A nanobody against a DUF2007 domain protein

The site on this DUF2007 domain-containing protein, from a Candidatus Nealsonbacteria bacterium, posed a mixed chemical problem. One helix presented methionine and leucine among charged side chains, with a loop near the C-terminus alongside, so a binder had to cover greasy surface without stranding the polar groups around it.

Target sequence: MKSKDYILLITISEAEARMIQELLKKQEIPSELHPSPMADVLAGQAVHGNLLYQVRVPKESLEKAKKLLNLNEPSK

Starting nanobody: QVQLVESGGALVQPGGSLRLSCAASGFTVGNHLMRWYRQAPGKEREWVAGMHAKYDVYSYEDSVKGRFTISRDDARNTVYLQMNSLKPEDTAVYYCNVLDGGQYWGQGTQVTVSS

Modelled complex:
């Protein structure tokens, strides 16, 4: 058995990560939130309102997710 | 050239209201994830609200829910943040942001809530 590879889409605040998950869900893209060690990079201090999360998606969904969020070059 | 220009920041009393505008060019606001952030003195920039009008998604940080409303005017290609029941804790520079191949930021507009 080989687990599905979830890879990084974006690193963002917890509150905004939940909104990103809502967008992904509307397009039937599964996602996971993983705590980010970014707090260690931002002066080595974790503050509740400043915690960052990785929004991760299946590898096969990455390009669709990027297009949904306009993370690729603008089209149109 | 993606460009965002915020306006509408002012000094207001607690309990007051204010509407911020973010005039956009180089893309269509209804087709992109539009976000408002704020940064108070000595604090990190924090997300306040986001909207993706095409997918009917509107979301708010917990401390502003019920008081702030994000919206848009497609004819003017402009995003708004209606801020009601303002508190001293809302004092910050407010920034508009869009994802379009990368992040783009406006210059910010100062909101000060003080008695």
């Amino acid at each position: 058995m080989k687990s599905k590879d979830y890879i990084l889409l974006i690193t963002i605040s917890e509150a905004e990560a939940r909104m990103i998950q809502e967008l992904l869900k509307k397009q039937e893209i599964p996602s996971e939130l993983h705590p980010s060690p970014m707090a260690d990079v931002l002066a080595g201090q974790a503050v509740h309102g400043n915690l960052l999360y990785q929004v991760r998606v299946p590898k096969e969904s990455l390009e669709k997710a990027k297009k949904l969020l306009n993370l690729n070059e603008p089209s149109k | 050239q993606v460009q965002l220009v915020e306006s509408g920041g002012a000094l207001v009393q607690p309990g007051g209201s204010l509407r911020l505008s973010c005039a956009a060019s180089g893309f269509t606001v209804g087709n992109h994830l539009m976000r408002w952030y704020r940064q108070a003195p000595g604090k990190e920039r924090e997300w306040v609200a986001g909207m993706h009008a095409k997918y009917d998604v509107y979301s708010y940080e917990d401390s502003v829910k019920g008081r702030f409303t994000i919206s848009r005017d497609d004819a003017r290609n402009t995003v708004y943040l209606q801020m009601n029941s303002l508190k001293p804790e809302d004092t910050a520079v407010y920034y508009c942001n869009v994802l379009d191949g990368g992040q783009y930021w406006g210059q910010g507009t100062q909101v000060t809530v003080s008695s």

All structures and binding effects here were computed, and only experiments could confirm them. Residues are numbered sequentially along each chain, not by an antibody scheme.

At the start, the binder's CDR1, CDR2 and framework residues Tyr37 and Trp47 met the target helix from Ala15 to Gln27, while His32 and CDR3 reached the target loop around Asn70. Each step made two substitutions in the running best.

Step 1. In CDR3, Asp100 went to Tyr and Gly101 to Arg. The aspartate had rested on the target's Pro74, and the glycine had made a main-chain hydrogen bond with Asn70. The pair seemed to hurt predicted binding badly. No reliable complex emerged, perhaps because two bulky neighbours crowded the target loop.

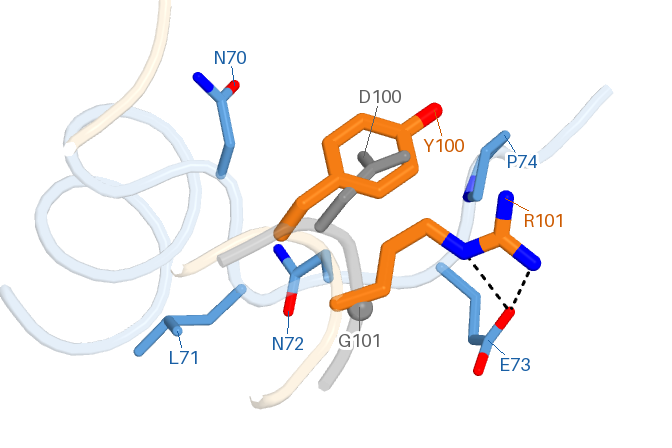
Asp100 to Tyr and Gly101 to Arg near target Asn70 to Pro74, with old side chains gray, new ones orange and target residues blue. The close-ups each come from a single predicted structure, whose polar contacts are dashed; the description keeps to bonds found in a majority of the models.

Step 2. Arg35 to Lys in CDR1 came with Leu99 to Ile in CDR3. The arginine had formed a salt bridge with the target's Glu16, and the leucine had touched Leu71. The variant behaved as an improved binder in the model and became the running best. Lys35 kept the bridge and also met Met19, Ile99 stayed on Leu71, and the binder's Tyr37 now packed against Glu16. The slimmer cation may have fitted more snugly, though either substitution could have been responsible.

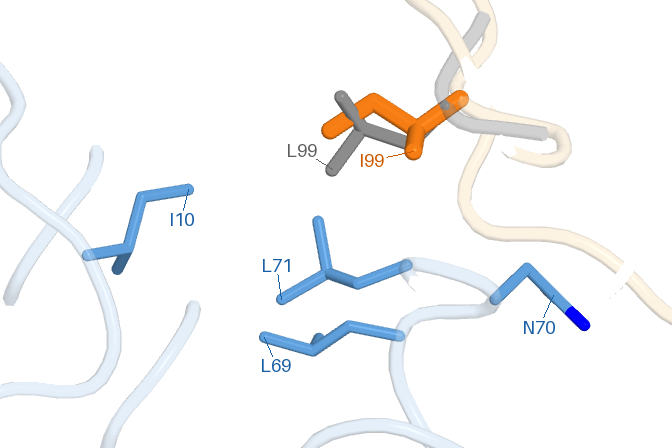
Leu99 to Ile beside target Ile10, Leu69, Asn70 and Leu71.

Step 3. Tyr58 in CDR2, which grazed the target's Glu22, went to Asn, and Ile99, on Leu71, went back to Leu. With both present, computed binding appeared diminished, and the running best stood. The contacts were essentially unchanged and did not explain the loss.

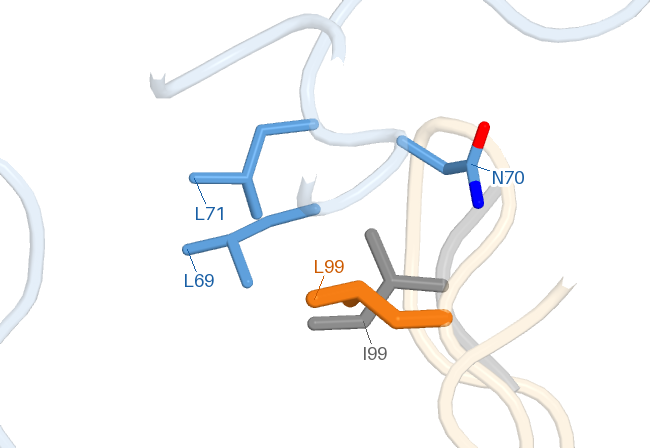
Ile99 to Leu beside target Leu69, Asn70 and Leu71.

Step 4. Asp56 to Trp in CDR2 was paired with Gly101 to Lys. The aspartate had only brushed the target's Lys26, while the glycine's backbone bonded to Asn70 and Glu73. Predicted binding was lower. Trp56 gained no real contact, and Lys101 lay against Glu73 but kept only the Asn70 bond. Removing an acid near Lys26 may also have cost something.

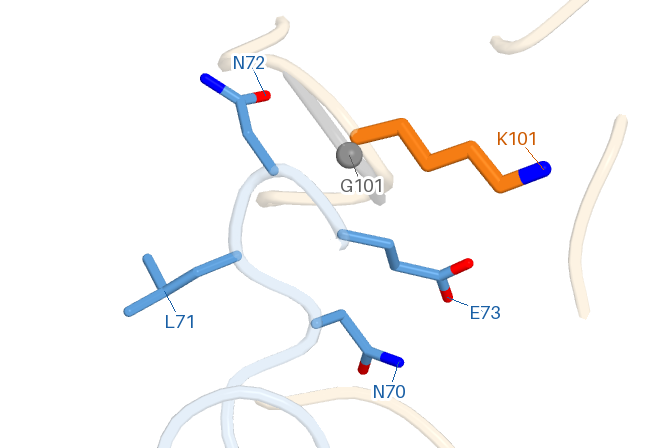
Gly101 to Lys beside target Asn70 to Glu73.

Step 5. His52 in CDR2, lying against the target's Leu23, went to Thr, and Asp100, which touched Pro74 and hydrogen-bonded to Ser75, went to Glu. The modelled affinity declined steeply. Thr52 still reached Leu23, but Glu100 lost the Ser75 bonds and the binder's Lys35 left Met19. The longer acid may have overshot its partners.

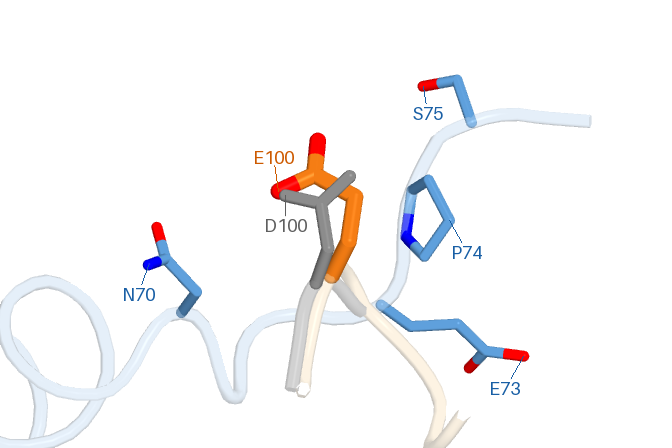
Asp100 to Glu near target Asn70, Glu73, Pro74 and Ser75.

Step 6. Val57 to Asp in CDR2 accompanied Gly101 to Thr. The valine had nestled among the target's Glu22, Leu23 and Lys26, and the glycine had bonded to the loop backbone. These changes seemed very damaging to predicted binding, and the binder could not be placed with confidence. A carboxylate against leucine and beside glutamate was a plausible cause.

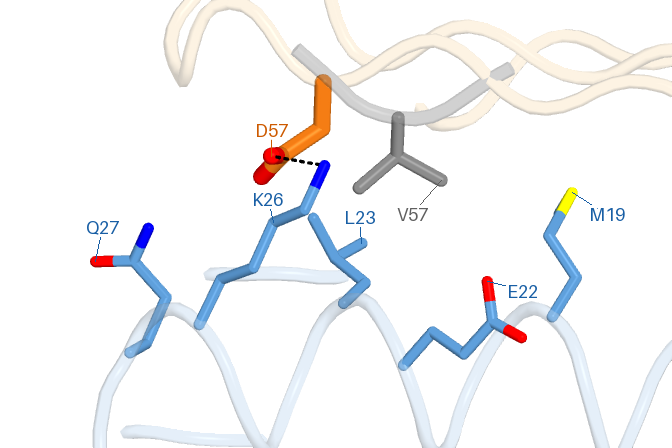
Val57 to Asp among target Met19, Glu22, Leu23, Lys26 and Gln27.

Step 7. Tyr58, at the fringe of the target's Glu22, went to Leu, and Gly101, bonded to Asn70 and Glu73, went to Asp. The variant was modelled as a compromised binder. Leu58 made no lasting contact, Asp101 kept only the Asn70 bond, and the binder's Asp100 came off Pro74, suggesting that CDR3 sat less well.

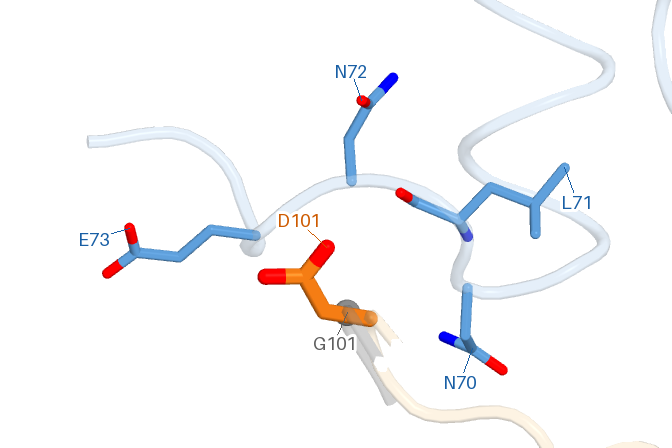
Gly101 to Asp beside target Asn70 to Glu73.

Step 8. Tyr55 to Val in CDR2 was combined with Gln103 to Glu in CDR3. The tyrosine had covered the target's Leu23, Gln27 and Leu68, whereas the glutamine had no regular partner. In their presence, predicted binding appeared enhanced, and this became the running best. Val55 touched Leu23, Lys26 and Gln27, and the binder's Asp56 gained a salt bridge and a backbone hydrogen bond with Lys26. The smaller residue may have let CDR2 settle closer. Glu103 stayed clear of the target, but its contribution was not tested separately.

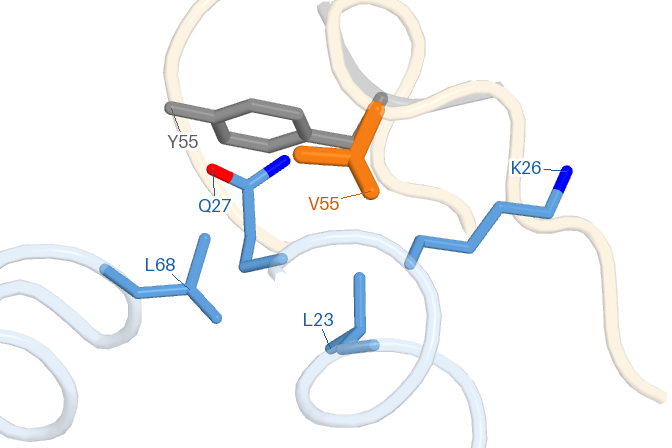
Tyr55 to Val near target Leu23, Lys26, Gln27 and Leu68.

Step 9. Ser59 in CDR2, which touched the target's Met19, went to Gly, and Gly101, bonded to Asn70, went to Glu. For this pair, computed binding was lower. The Asn70 bond survived, but Gly59 hardly reached Met19, and the binder's Lys35 and Tyr37 lost their packing against Met19 and Glu16, respectively. The fit along the helix had probably loosened.

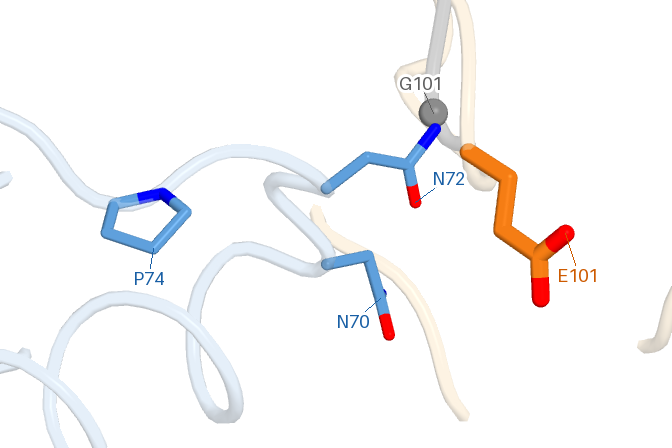
Gly101 to Glu near target Asn70, Asn72 and Pro74.

Step 10. Gly50 to Tyr in CDR2 came with Gly101 to Leu. The first glycine had skimmed the target's Met19, and the second had held Asn70. The predicted affinity fell sharply. Tyr50 contacted Met19 and hydrogen-bonded to Glu22, but the binder shifted, Trp47 left the target's Ala15 and Glu16, and Leu101 lost the loop. The new ring may have pushed the binder out of register.

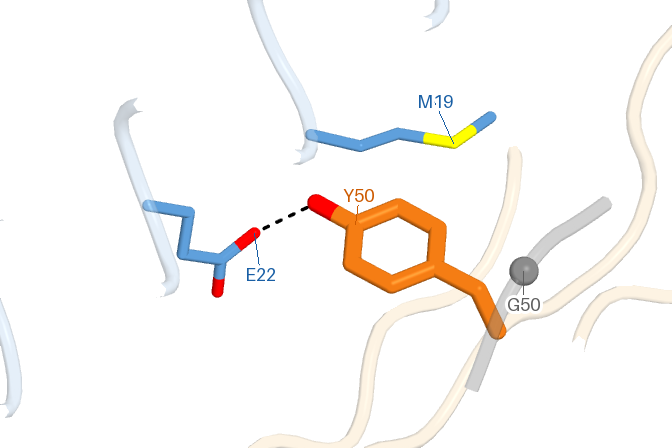
Gly50 to Tyr beside target Met19 and Glu22.

Step 11. Ser59, on the target's Met19, went to Val, and Ile99, on Leu71, went to Thr. Together they seemed to hurt modelled binding severely. Val59 reached Met19 and Glu22, but Thr99 only grazed the loop, and the binder lost both Lys35's bridge to Glu16 and Asp56's backbone bond to Lys26. Threonine was probably too small and polar to cover Leu71.

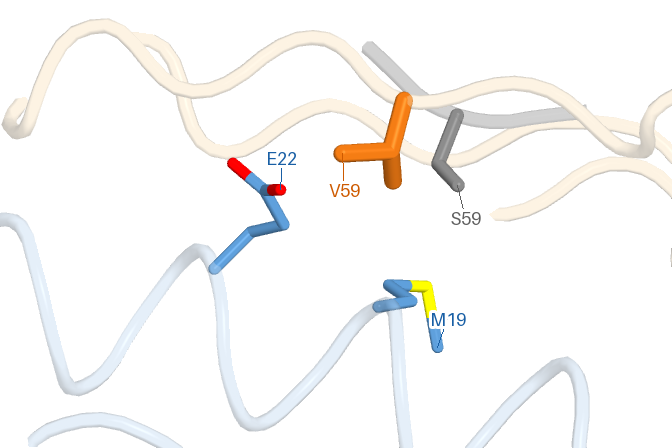
Ser59 to Val beside target Met19 and Glu22.

Step 12. Ser59 to Arg and Gly101 to Arg replaced residues that had met the target's Met19 and Asn70, respectively. The variant behaved as a weaker binder in the prediction. Both contacts persisted, Arg59 added a salt bridge with Glu22 and Arg101 touched Asn72, but the binder's Asp56 lost its bridge to Lys26. The new ion pair apparently did not make up for what was disturbed.

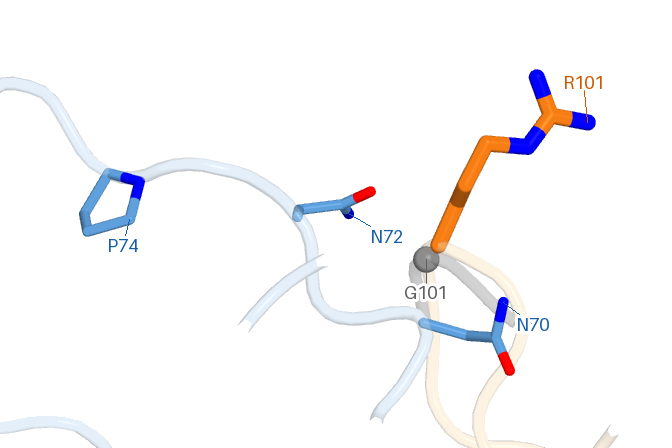
Gly101 to Arg near target Asn70, Asn72 and Pro74.

Step 13. Leu33 in CDR1, which spanned the target's Met19 and Leu23, went to Val, and Gly50, just reaching Met19, went to Ala. With these substitutions, computed binding appeared reduced. Val33 kept both partners and Ala50 rested on Met19, yet the binder's Asp56 again lost its bridge to Lys26. Even modest changes of shape may have altered how CDR2 sat.

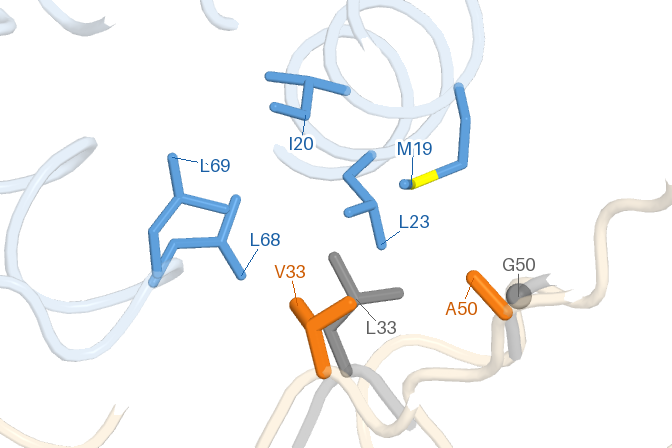
Leu33 to Val and Gly50 to Ala near target Met19, Ile20, Leu23, Leu68 and Leu69.

Step 14. Leu33 to Tyr was paired with Asp100 to Ala. The leucine had covered the target's Met19 and Leu23, and the aspartate by now only brushed Asn70 and Pro74. Predicted binding was much lower. Tyr33 added contact with Ile20 and a hydrogen bond to Glu16, while Ala100 merely grazed Asn70. The binder's Lys35 and Tyr37 lost packing, and Asp56 lost its salt bridge, so the ring may have gained contacts at its neighbours' expense.

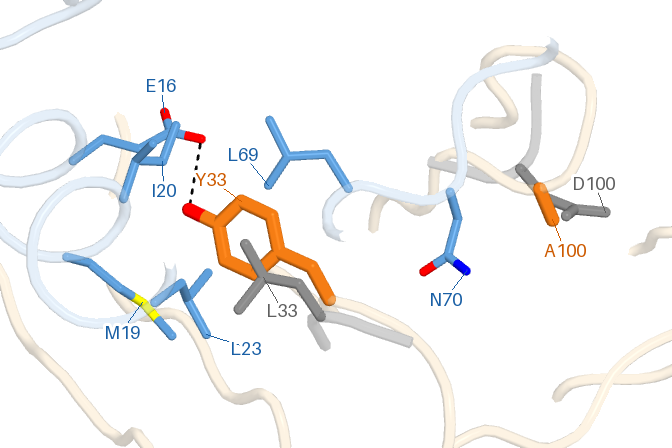
Leu33 to Tyr and Asp100 to Ala near target Glu16, Met19, Ile20, Leu23 and Asn70.

Step 15. Leu33, on the target's Met19 and Leu23, went to Thr, and Gly50, at the edge of Met19, went to Glu. The computed affinity dropped heavily, and no dependable binding mode was found. A hydroxyl and a charge were presumably costly to bury against this greasy patch.

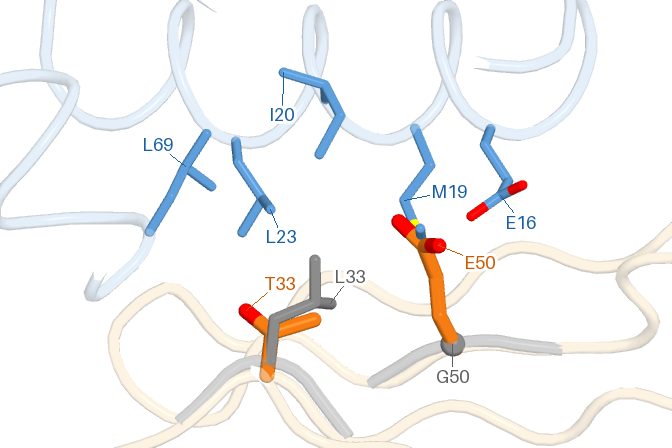
Leu33 to Thr and Gly50 to Glu, laid onto the earlier design's pose, near target Glu16, Met19, Ile20 and Leu23.

Step 16. Leu33 to Lys came with Gly101 to Tyr, changing a contact with the target's Met19 and Leu23 and the residue bonded to Asn70. The pair seemed to harm predicted binding greatly, leaving the binder's position uncertain. Burying an amine among hydrophobic residues was a likely penalty, though the tyrosine could have added its own.

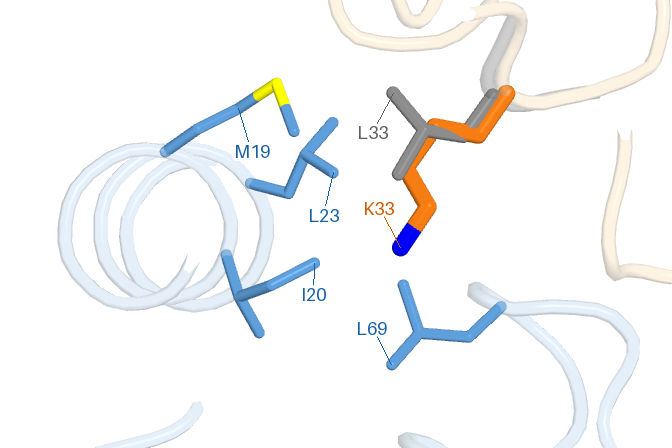
Leu33 to Lys, laid onto the earlier design's pose, near target Met19, Ile20, Leu23 and Leu69.

Step 17. Leu33 went to Gln and Gly50 to Ser, where both had faced the target's Met19 and the leucine also Leu23. The variant was modelled as a severely compromised binder, without a credible complex. Even uncharged polar groups appeared ill suited to this patch.

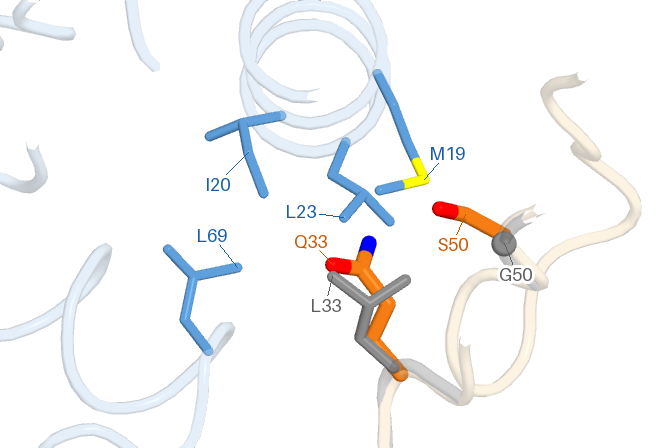
Leu33 to Gln and Gly50 to Ser, laid onto the earlier design's pose, near target Met19, Ile20, Leu23 and Leu69.

Step 18. Ser59, against the target's Met19, went to Val, and Gly101, bonded to Asn70, went to Ala. In their presence, predicted binding appeared greatly diminished, and no trustworthy placement remained to explain why. Both variants carrying Val59 fared very poorly, as might happen if branching there crowded the helix, but neither isolated it.

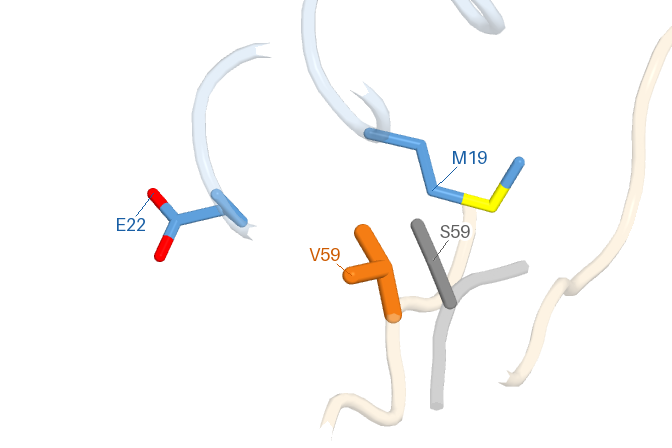
Ser59 to Val beside target Met19 and Glu22.

The best design overall came from step 8 and carried Arg35 to Lys, Tyr55 to Val, Leu99 to Ile and Gln103 to Glu. It was predicted to bind far better than the start, with moderate confidence in the interface. Its framework Glu44 also hydrogen-bonded to the target's His48.

Final nanobody: QVQLVESGGALVQPGGSLRLSCAASGFTVGNHLMKWYRQAPGKEREWVAGMHAKVDVYSYEDSVKGRFTISRDDARNTVYLQMNSLKPEDTAVYYCNVIDGGEYWGQGTQVTVSS

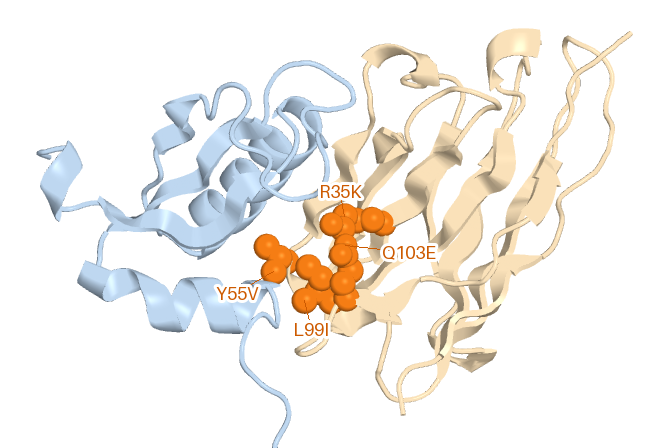
The final complex, with the target pale blue, the binder pale orange and side chains that differ from the start as orange spheres.

The predictions favored close hydrophobic cover of the target's Met19 and Leu23, supplied by the binder's Leu33, Trp47, Val55 and Val57 with help from His52, and small residues nearby at Gly50 and Ser59. Matched charges flanked this patch: the binder's Lys35, supported by Tyr37, met the target's Glu16, and Asp56 met Lys26. At the target loop, the predictions favored an aliphatic Ile99 against Leu71, the short acid Asp100, and Gly101 bonded through its backbone to Asn70.

They disfavored polar or charged replacements at binder positions 33, 57 and 99, aromatic bulk at 33 or 50, and every side chain tried at 101. Because substitutions always came in pairs, these preferences remained inferences. Extra contacts did not rescue designs that disturbed the existing fit along the helix.